# Side-chain replacements in a minibinder against lysozyme

The starting design is a 79-residue minibinder that lays its first helix against lysozyme from Oecophyllibacter saccharovorans, with neighbouring strands adding contacts. Every structure and binding effect here is computed, not measured.

Target sequence: MSGPPPLPGAPGQEQASALAARLARRFEGFSARPYACPAGIWSIGYGATRDGSGHPVTPRTPPVSQSQAETWMEGRLHALAGEILRRKPDLAPRRTAALADFAYNLGLAALLRSHLWAAVLENDFDRASREFGRWVHARSPDKDAETVLPGLVRRRAAEKALFMNRNIS

Starting design: MRRRLLAEIVSPSAREVGDRIAWRLSRADARPRLRSFRTELGPDREVIELEFEWIATGRRIRLLIDARRDRVRLYLVED

Backbone model:
């Protein structure tokens, strides 16, 4: 788990967490056993990179049930929503949820260093909404053009729709 | 040429899961290059294959996304 269990949350954090979990469930695949690139980031369940004790997932991490994986994903999303609200306390729950899903998918550090986050801090939500679509490429240092990853395009579009208070069905 | 299965993920969202893995691989330490990208599209096939190579070591990882069979596979490619 990514941090201590939250106190019974503020209504905004709970609402954001629920929205984020519904969104993430659409895009996460389940694996009972660890999987990864050998470059060192292991995942399990619905994309968790840490087990229930907060330790990084390794090839030796024990299998997880689907129900347990759902609990881990929901807990991580709740924690991410909390981190976002701690840094931007006045952020609406739907926007918080969109950013929590972004951070779950691509990492909190990627979010916090992004032009997306900078725009959020300035309350420039139109500019922020346009930044989601930039986060969709596989990089290669030896190529002029980056490869677009359509699965990320779809997830970023769902996050953008939620961020702008649209239905995410 | 030989390959060893490193992981298999079963998911109705195989394309989305596989594409996140590709994103992570492209940003891995020592910054591998995307050596190849292939797509096989047909009425009963949607297969995407990406191969990343770490130039310094020659290590190659192949990511195979079989969207119609709900599978994502990672292989270590060995000489």
């Amino acid at each position: 788990m990514s941090g201590p269990p939250p106190l019974p949350g503020a209504p905004g954090q709970e609402q954001a967490s629920a929205l984020a979990a519904r969104l993430a469930r659409r895009f996460e695949g389940f694996s009972a056993r660890p999987y990864a690139c050998p470059a060192g980031i292991w995942s399990i369940g619905y994309g968790a990179t840490r087990d229930g004790s907060g330790h990084p997932v390794t090839p030796r991490t024990p299998p997880v049930s689907q129900s347990q994986a759902e609990t881990w994903m929901e807990g991580r999303l709740h924690a991410l929503a909390g981190e976002i609200l701690r840094r931007k306390p006045d952020l609406a729950p739907r926007r918080t949820a969109a950013l929590a899903d972004f951070a779950y998918n691509l990492g909190l550090a990627a979010l916090l260093r992004s032009h997306l986050w900078a725009a959020v801090l300035e309350n420039d939500f139109d500019r922020a909404s346009r930044e989601f679509g930039r986060w969709v490429h596989a990089r290669s240092p030896d190529k002029d053009a980056e490869t677009v990853l359509p699965g990320l395009v779809r997830r970023r579009a769902a996050e953008k729709a939620l961020f702008m208070n649209r239905n995410i069905s | 040429m030989r390959r060893r299965l490193l992981a298999e993920i079963v998911s109705p969202s195989a394309r989305e899961v596989g594409d996140r893995i590709a994103w992570r691989l492209s940003r891995a330490d020592a910054r591998p290059r995307l050596r190849s990208f292939r797509t096989e599209l047909g009425p009963d096939r949607e297969v995407i294959e990406l191969e990343f190579e770490w130039i310094a070591t020659g290590r190659r990882i192949r990511l195979l996304i079989d969207a119609r069979r709900d599978r994502v596979r990672l292989y270590l490619v060995e000489d």

Along the binder's helix, Glu16 and Arg20 form salt bridges with target Arg154 and Glu28, respectively, while Trp23 nestles among target Leu106, Trp135, Leu149 and Leu152. Residues belong to the binder unless marked as the target's. Each design is compared with the baseline, the best design so far.

1. Arg27 hydrogen-bonds to the backbone of target His137 and lies against target Arg139, Leu34 makes backbone hydrogen bonds to target Ser140 and Lys143, and Leu74 grazes target Ala36 and Cys37. Is predicted binding lost with p.Arg27Lys/p.Leu34Phe/p.Leu74Val? Yes, it declines sharply. No reliable pose emerges, and no single replacement can be blamed.

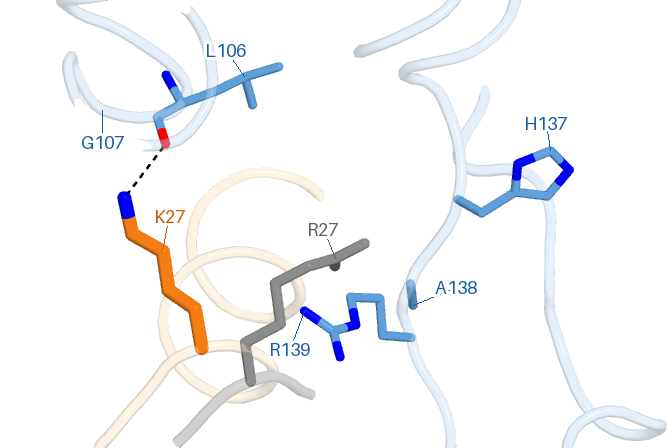
p.Arg27Lys near target His137 and Arg139, with the old side chain gray, the new one orange and target residues blue. The close-ups each come from a single predicted structure, whose polar contacts are dashed; the description keeps to bonds found in a majority of the models.

2. Glu8 has no stable contact, and Arg15 rests on target Pro150. Might p.Glu8Arg/p.Arg15Gln be expected to bind more poorly? Yes, poorer binding is expected. Gln15 keeps the proline contact and Arg8 brushes target Ser31. The pose shifts and Arg20 leaves target Asn105, but other contacts form, so the cause is unclear.

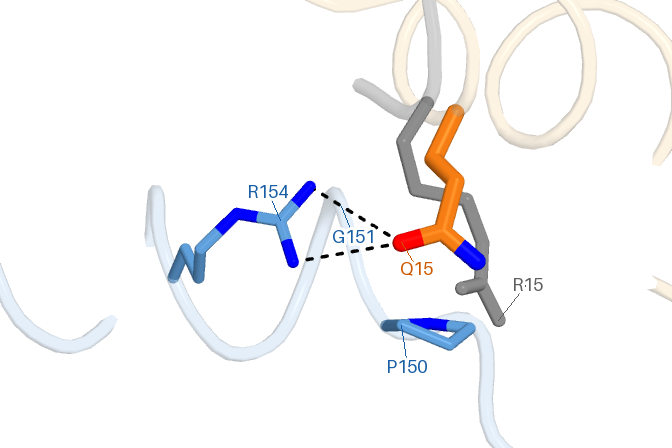
p.Arg15Gln with target Pro150, Gly151 and Arg154.

3. Arg15 touches target Pro150, and Arg24 hydrogen-bonds to target Ser43. Is it true that p.Arg15Met/p.Arg24Leu would impair recognition? True, predicted recognition is greatly impaired, with no dependable pose. Leucine cannot make that side-chain hydrogen bond, which may contribute.

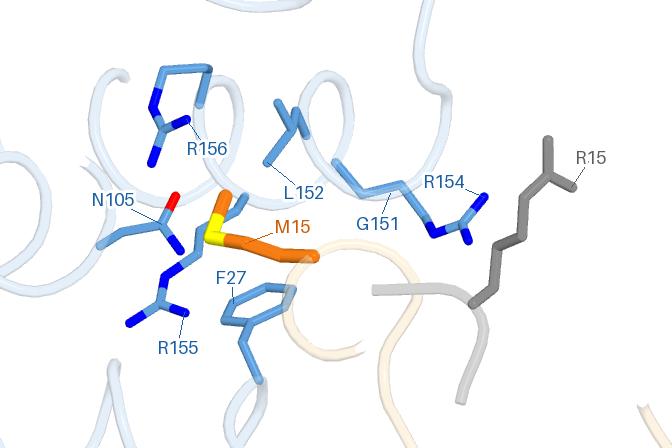
p.Arg15Met overlaid on the baseline pose, near target Gly151 and Arg154.

4. Glu16 contacts target Phe27 and Arg154, Ala22 meets target Leu149, and Arg59 has no lasting partner. Would p.Glu16Arg/p.Ala22Gly/p.Arg59Gln outcompete the baseline? No, it is predicted to lose heavily, and its placement is uncertain. Arg16 may repel target Arg154, and glycine may loosen the helix.

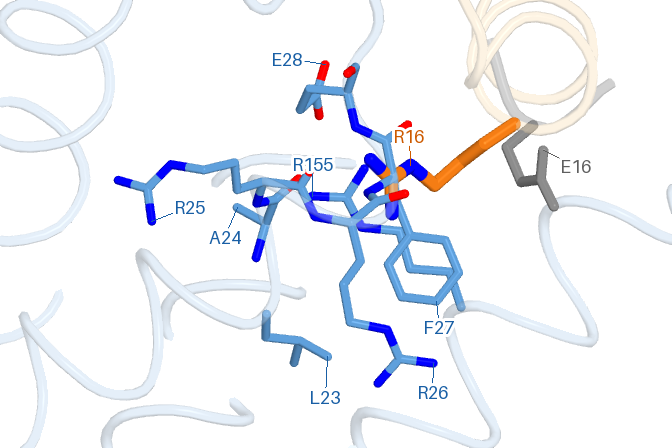
p.Glu16Arg overlaid on the baseline pose, near target Arg26, Phe27 and Glu28.

5. Asp19 touches target Leu149 and hydrogen-bonds to the backbone of target Gly151, while Arg27 engages target His137 and Arg139. Is predicted binding lost with p.Asp19Ser/p.Arg27His? No, it is gained, and this becomes the baseline. Ser19 keeps the hydrogen bond, and His27 meets target Arg139, plausibly with less repulsion because histidine is mostly neutral. In the shifted pose, Val10 also pairs backbone to backbone with target Phe30.

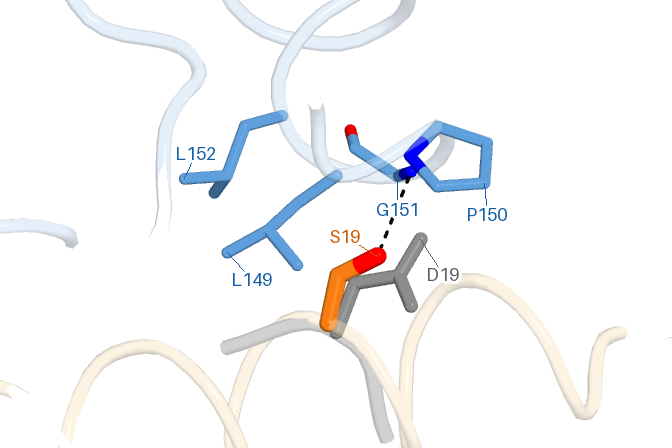
p.Asp19Ser with target Leu149 through Leu152.

6. Arg15 lies on target Pro150, Ala28 has no stable contact, and Arg31 sits against the like-charged target Arg139. Might p.Arg15Asp/p.Ala28Gln/p.Arg31Leu bind more poorly? Yes, much poorer binding is expected. Without a credible pose, contacts cannot explain why.

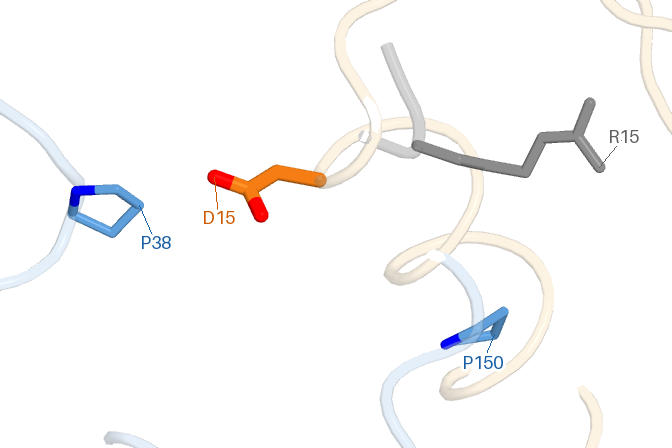
p.Arg15Asp with target Pro38 and Pro150.

7. Phe37 leans on target Leu149 and Pro150, Arg15 on the same proline, and Arg31 on target Arg139. Is it true that p.Arg15Asp/p.Arg31Leu/p.Phe37Met would impair recognition? True, modelled recognition suffers badly. No pose is trustworthy, perhaps because several packing contacts change together.

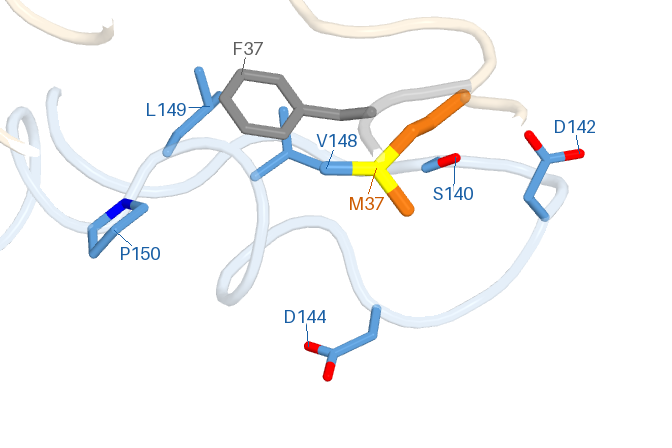
p.Phe37Met with target Val148, Leu149 and Pro150.

8. Arg15 contacts target Pro150, whereas Arg33 has no consistent partner in this baseline. Would p.Arg15Asp/p.Arg33Asp outcompete the baseline? No, it is expected to lose by a wide margin. Both replacements reverse a charge, but the pose is too uncertain to show which matters.

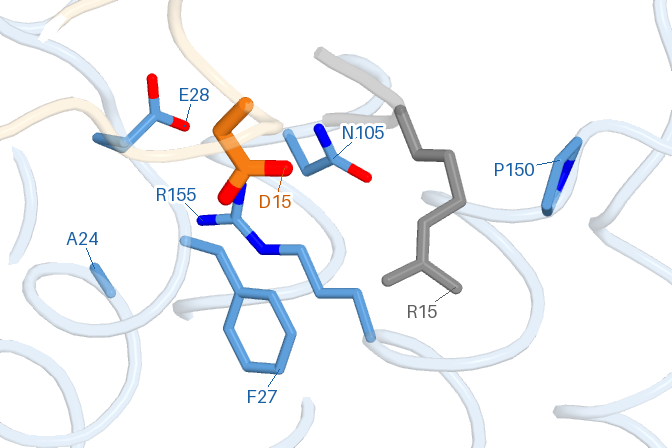
p.Arg15Asp overlaid on the baseline pose, with target Phe27, Pro150 and Arg155.

9. Ala30 makes no lasting contact from its loop, and Arg15 rests on target Pro150. Is predicted binding lost with p.Arg15Asp/p.Ala30Arg? Yes, it falls steeply, leaving no reliable pose. Suspicion falls on the recurring Asp15, although it has not been tested alone.

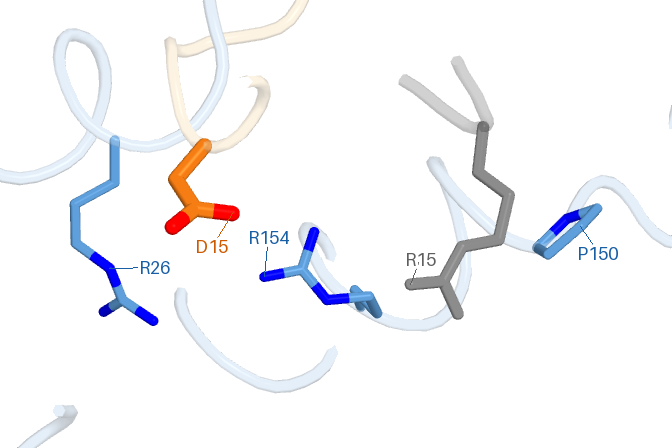
p.Arg15Asp overlaid on the baseline pose, with target Arg26, Pro150 and Arg154.

10. Pro12 and Arg33 lack stable contacts, while Arg15 touches target Pro150. Might p.Pro12Arg/p.Arg15Asp/p.Arg33Asp bind more poorly? Yes, weaker binding is expected. The pose shifts, with Arg12 and Asp33 unengaged. Asp15 forms a salt bridge with target Arg154, while Glu16 loses its own and nears the negative target Glu28. The neighbouring acids may be competing for one partner.

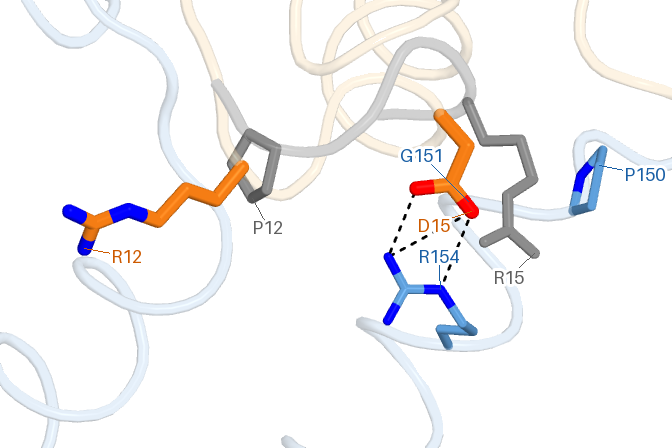
p.Pro12Arg/p.Arg15Asp with target Pro150, Gly151 and Arg154.

11. His27 and Arg31 both lie against target Arg139. Is it true that p.His27Glu/p.Arg31Leu would impair recognition? True, predicted recognition is severely impaired, and no convincing pose appears. The charges look better matched to that arginine, so packing may matter more here.

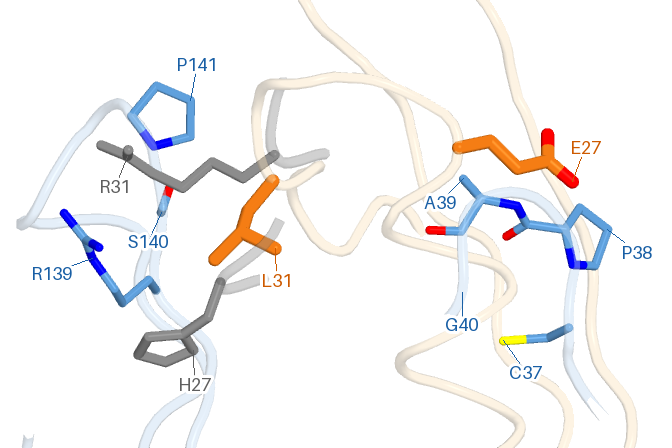
p.His27Glu/p.Arg31Leu overlaid on the baseline pose, near target Arg139 and Pro141.

12. Leu6 touches target Cys37, and Ala22 touches target Leu149. Would p.Leu6Pro/p.Ala22His outcompete the baseline? No, it is predicted to fall far behind, without a settled pose. Proline may disrupt the first strand, and histidine may crowd the helix face.

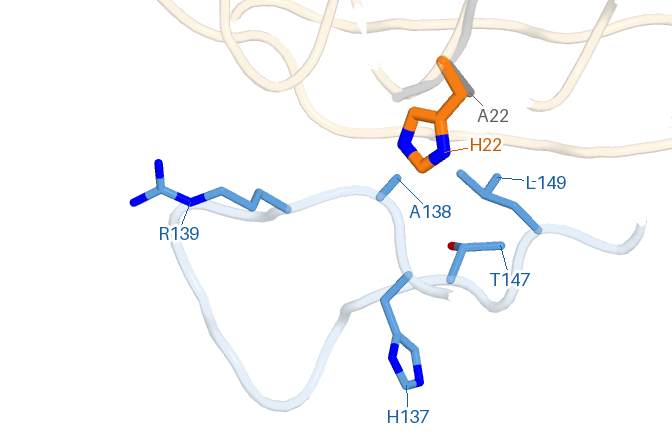
p.Ala22His overlaid on the baseline pose, near target Ala138 and Leu149.

13. Val10 packs and pairs backbones with target Phe30, while Glu16 meets target Phe27, Gly151 and Arg154. Is predicted binding lost with p.Val10Thr/p.Glu16Asp? No, it improves, and both replacements carry forward. Thr10 keeps the backbone bond, and the shorter Asp16 keeps the salt bridge. Arg20 gains hydrogen bonds to target Tyr35 and the backbone of target Glu28, which may outweigh some lost packing at positions 10, 15 and 23.

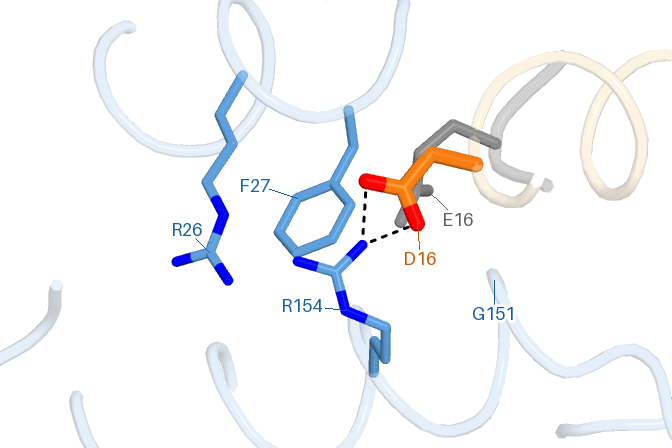
p.Glu16Asp with target Arg26, Phe27 and Arg154.

14. Pro12 grazes target Arg26, and Ser26 rests on target Ala138 and Arg139, hydrogen-bonding to the latter's backbone. Might p.Pro12Arg/p.Ser26Thr bind more poorly? No, predicted binding is similar, and the baseline stays. Arg12 finds no steady partner, and Thr26 reproduces serine's contacts, probably because it retains a hydroxyl.

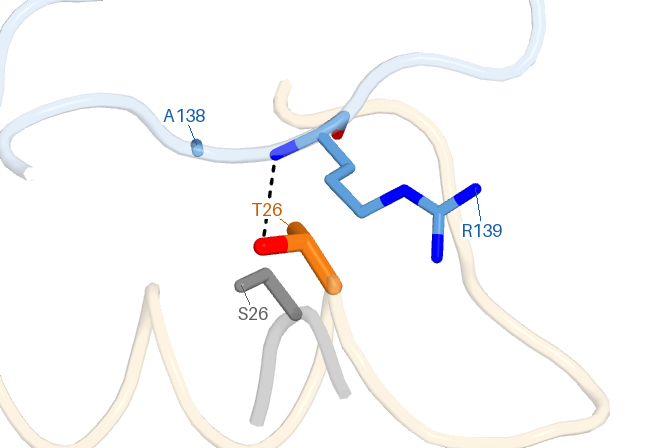
p.Ser26Thr with target Ala138 and Arg139.

15. His27 sits against target Arg139, and Ile61, on the fourth strand, against target Pro38. Is it true that p.His27Glu/p.Ile61Ala would impair recognition? True, computed recognition is far poorer. Glu27 pairs with target Arg113 instead, Ala61 loses contact, and the shifted pose costs Arg20 its hydrogen bonds to target Glu28 and Tyr35. The new salt bridge apparently cannot repay those losses.

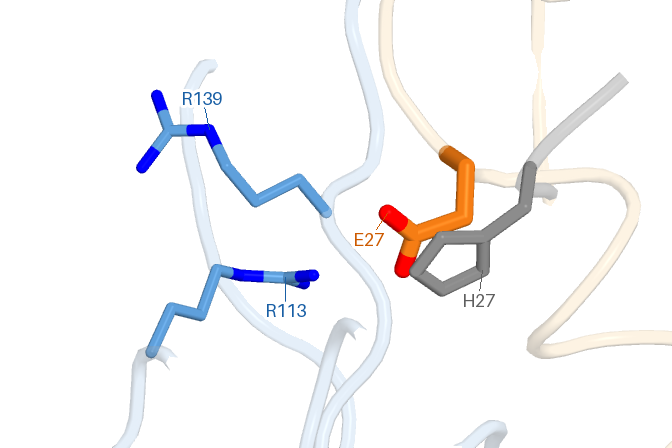
p.His27Glu with target Arg113 and Arg139.

16. Loop residues Ser11 and Pro12 brush target Gly29 and Arg26, respectively, and Trp54 rests on target Ala39. Would p.Ser11Ala/p.Pro12Arg/p.Trp54Leu outcompete the baseline? Yes, it is predicted to, and it becomes the baseline. Ala11 and Leu54 keep the old contacts, while Arg12 has none that persists. The gain may be indirect, as Ile9 and Thr10 settle onto target Phe30, and Ser19 onto target Leu149.

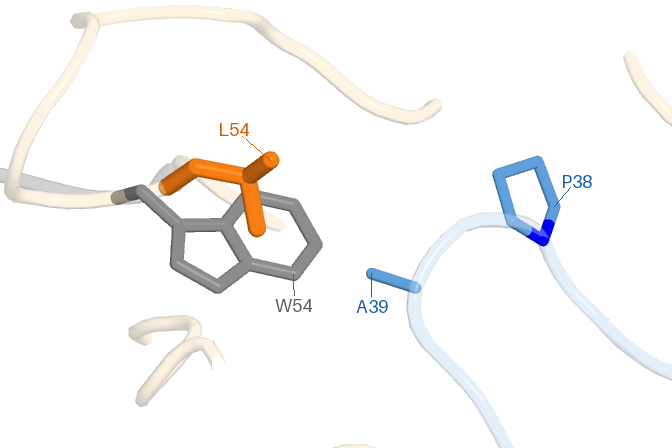
p.Trp54Leu with target Pro38 and Ala39.

17. Ala22 meets target Leu149, while Arg31, near target Arg139, now lies on target Pro141 and hydrogen-bonds to its backbone. Is predicted binding lost with p.Ala22Val/p.Arg31Glu? Yes, it declines. Val22 still reaches the leucine, but Glu31 disengages and Arg20 loses its bond to the backbone of target Glu28. Arg31's contacts may be worth the nearby like charge, though valine could also be responsible.

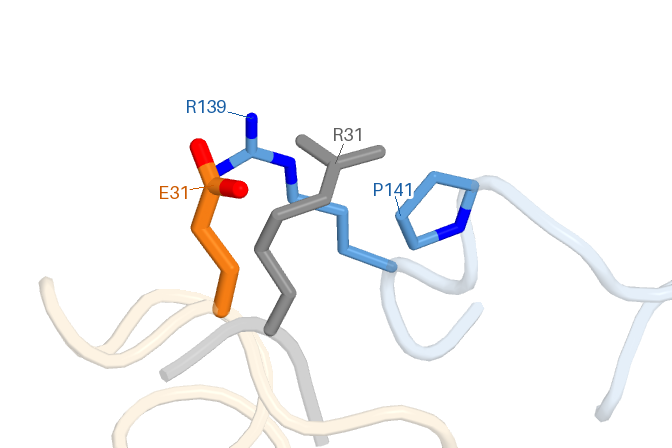
p.Arg31Glu with target Arg139 and Pro141.

18. Ile9 touches target Gly29, Phe30 and Tyr35, Arg20 bonds to target Glu28 and Tyr35, and Ile61 meets target Pro38. Might p.Ile9Leu/p.Arg20Leu/p.Ile61Asp bind more poorly? Yes, far poorer binding is expected, with no reliable pose. Likely reasons are that Leu20 cannot make arginine's polar bonds and that Asp61 brings charge to a nonpolar contact.

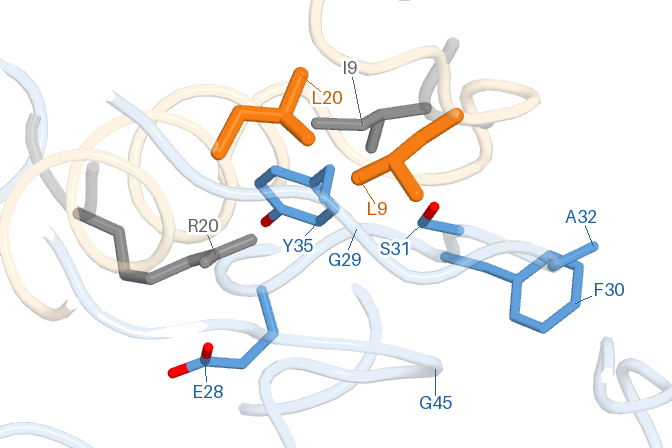
p.Ile9Leu/p.Arg20Leu overlaid on the baseline pose, near target Glu28, Phe30 and Tyr35.

Design 16 is the best overall, with a confidently modelled interface and far better predicted binding than the start. It carries p.Val10Thr/p.Ser11Ala/p.Pro12Arg/p.Glu16Asp/p.Asp19Ser/p.Arg27His/p.Trp54Leu.

Final sequence: MRRRLLAEITARSARDVGSRIAWRLSHADARPRLRSFRTELGPDREVIELEFELIATGRRIRLLIDARRDRVRLYLVED

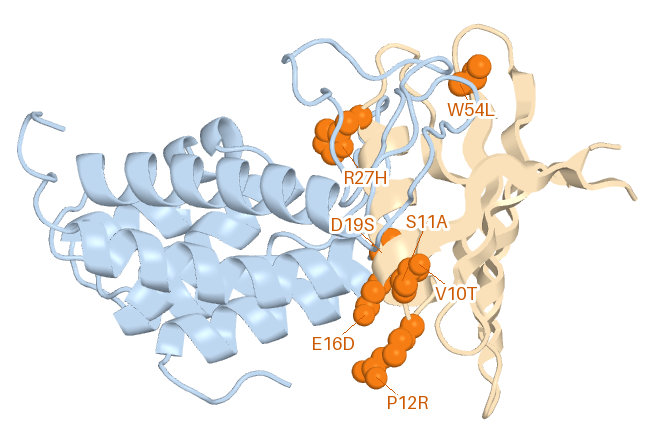
The final complex, with the target pale blue, the binder pale orange and side chains that differ from the start as orange spheres.

The predictions favor a helix with an acid at position 16 for target Arg154, arginine at 20 for target Glu28 and Tyr35, small hydroxyl side chains at 19 and 26 for the target backbone, and histidine at 27 against target Arg139. Trp23, never varied, covers the target's leucine patch. Beside the helix, they favor backbone pairing at 10 and nonpolar side chains at 9, 37 and 61.

They disfavor acids at 15, 27 and 31, a positive charge at 16, proline in the first strand, leucine in place of Arg20 or Arg24, and departures from alanine at 22. Because replacements come in groups, each of these preferences remains an inference.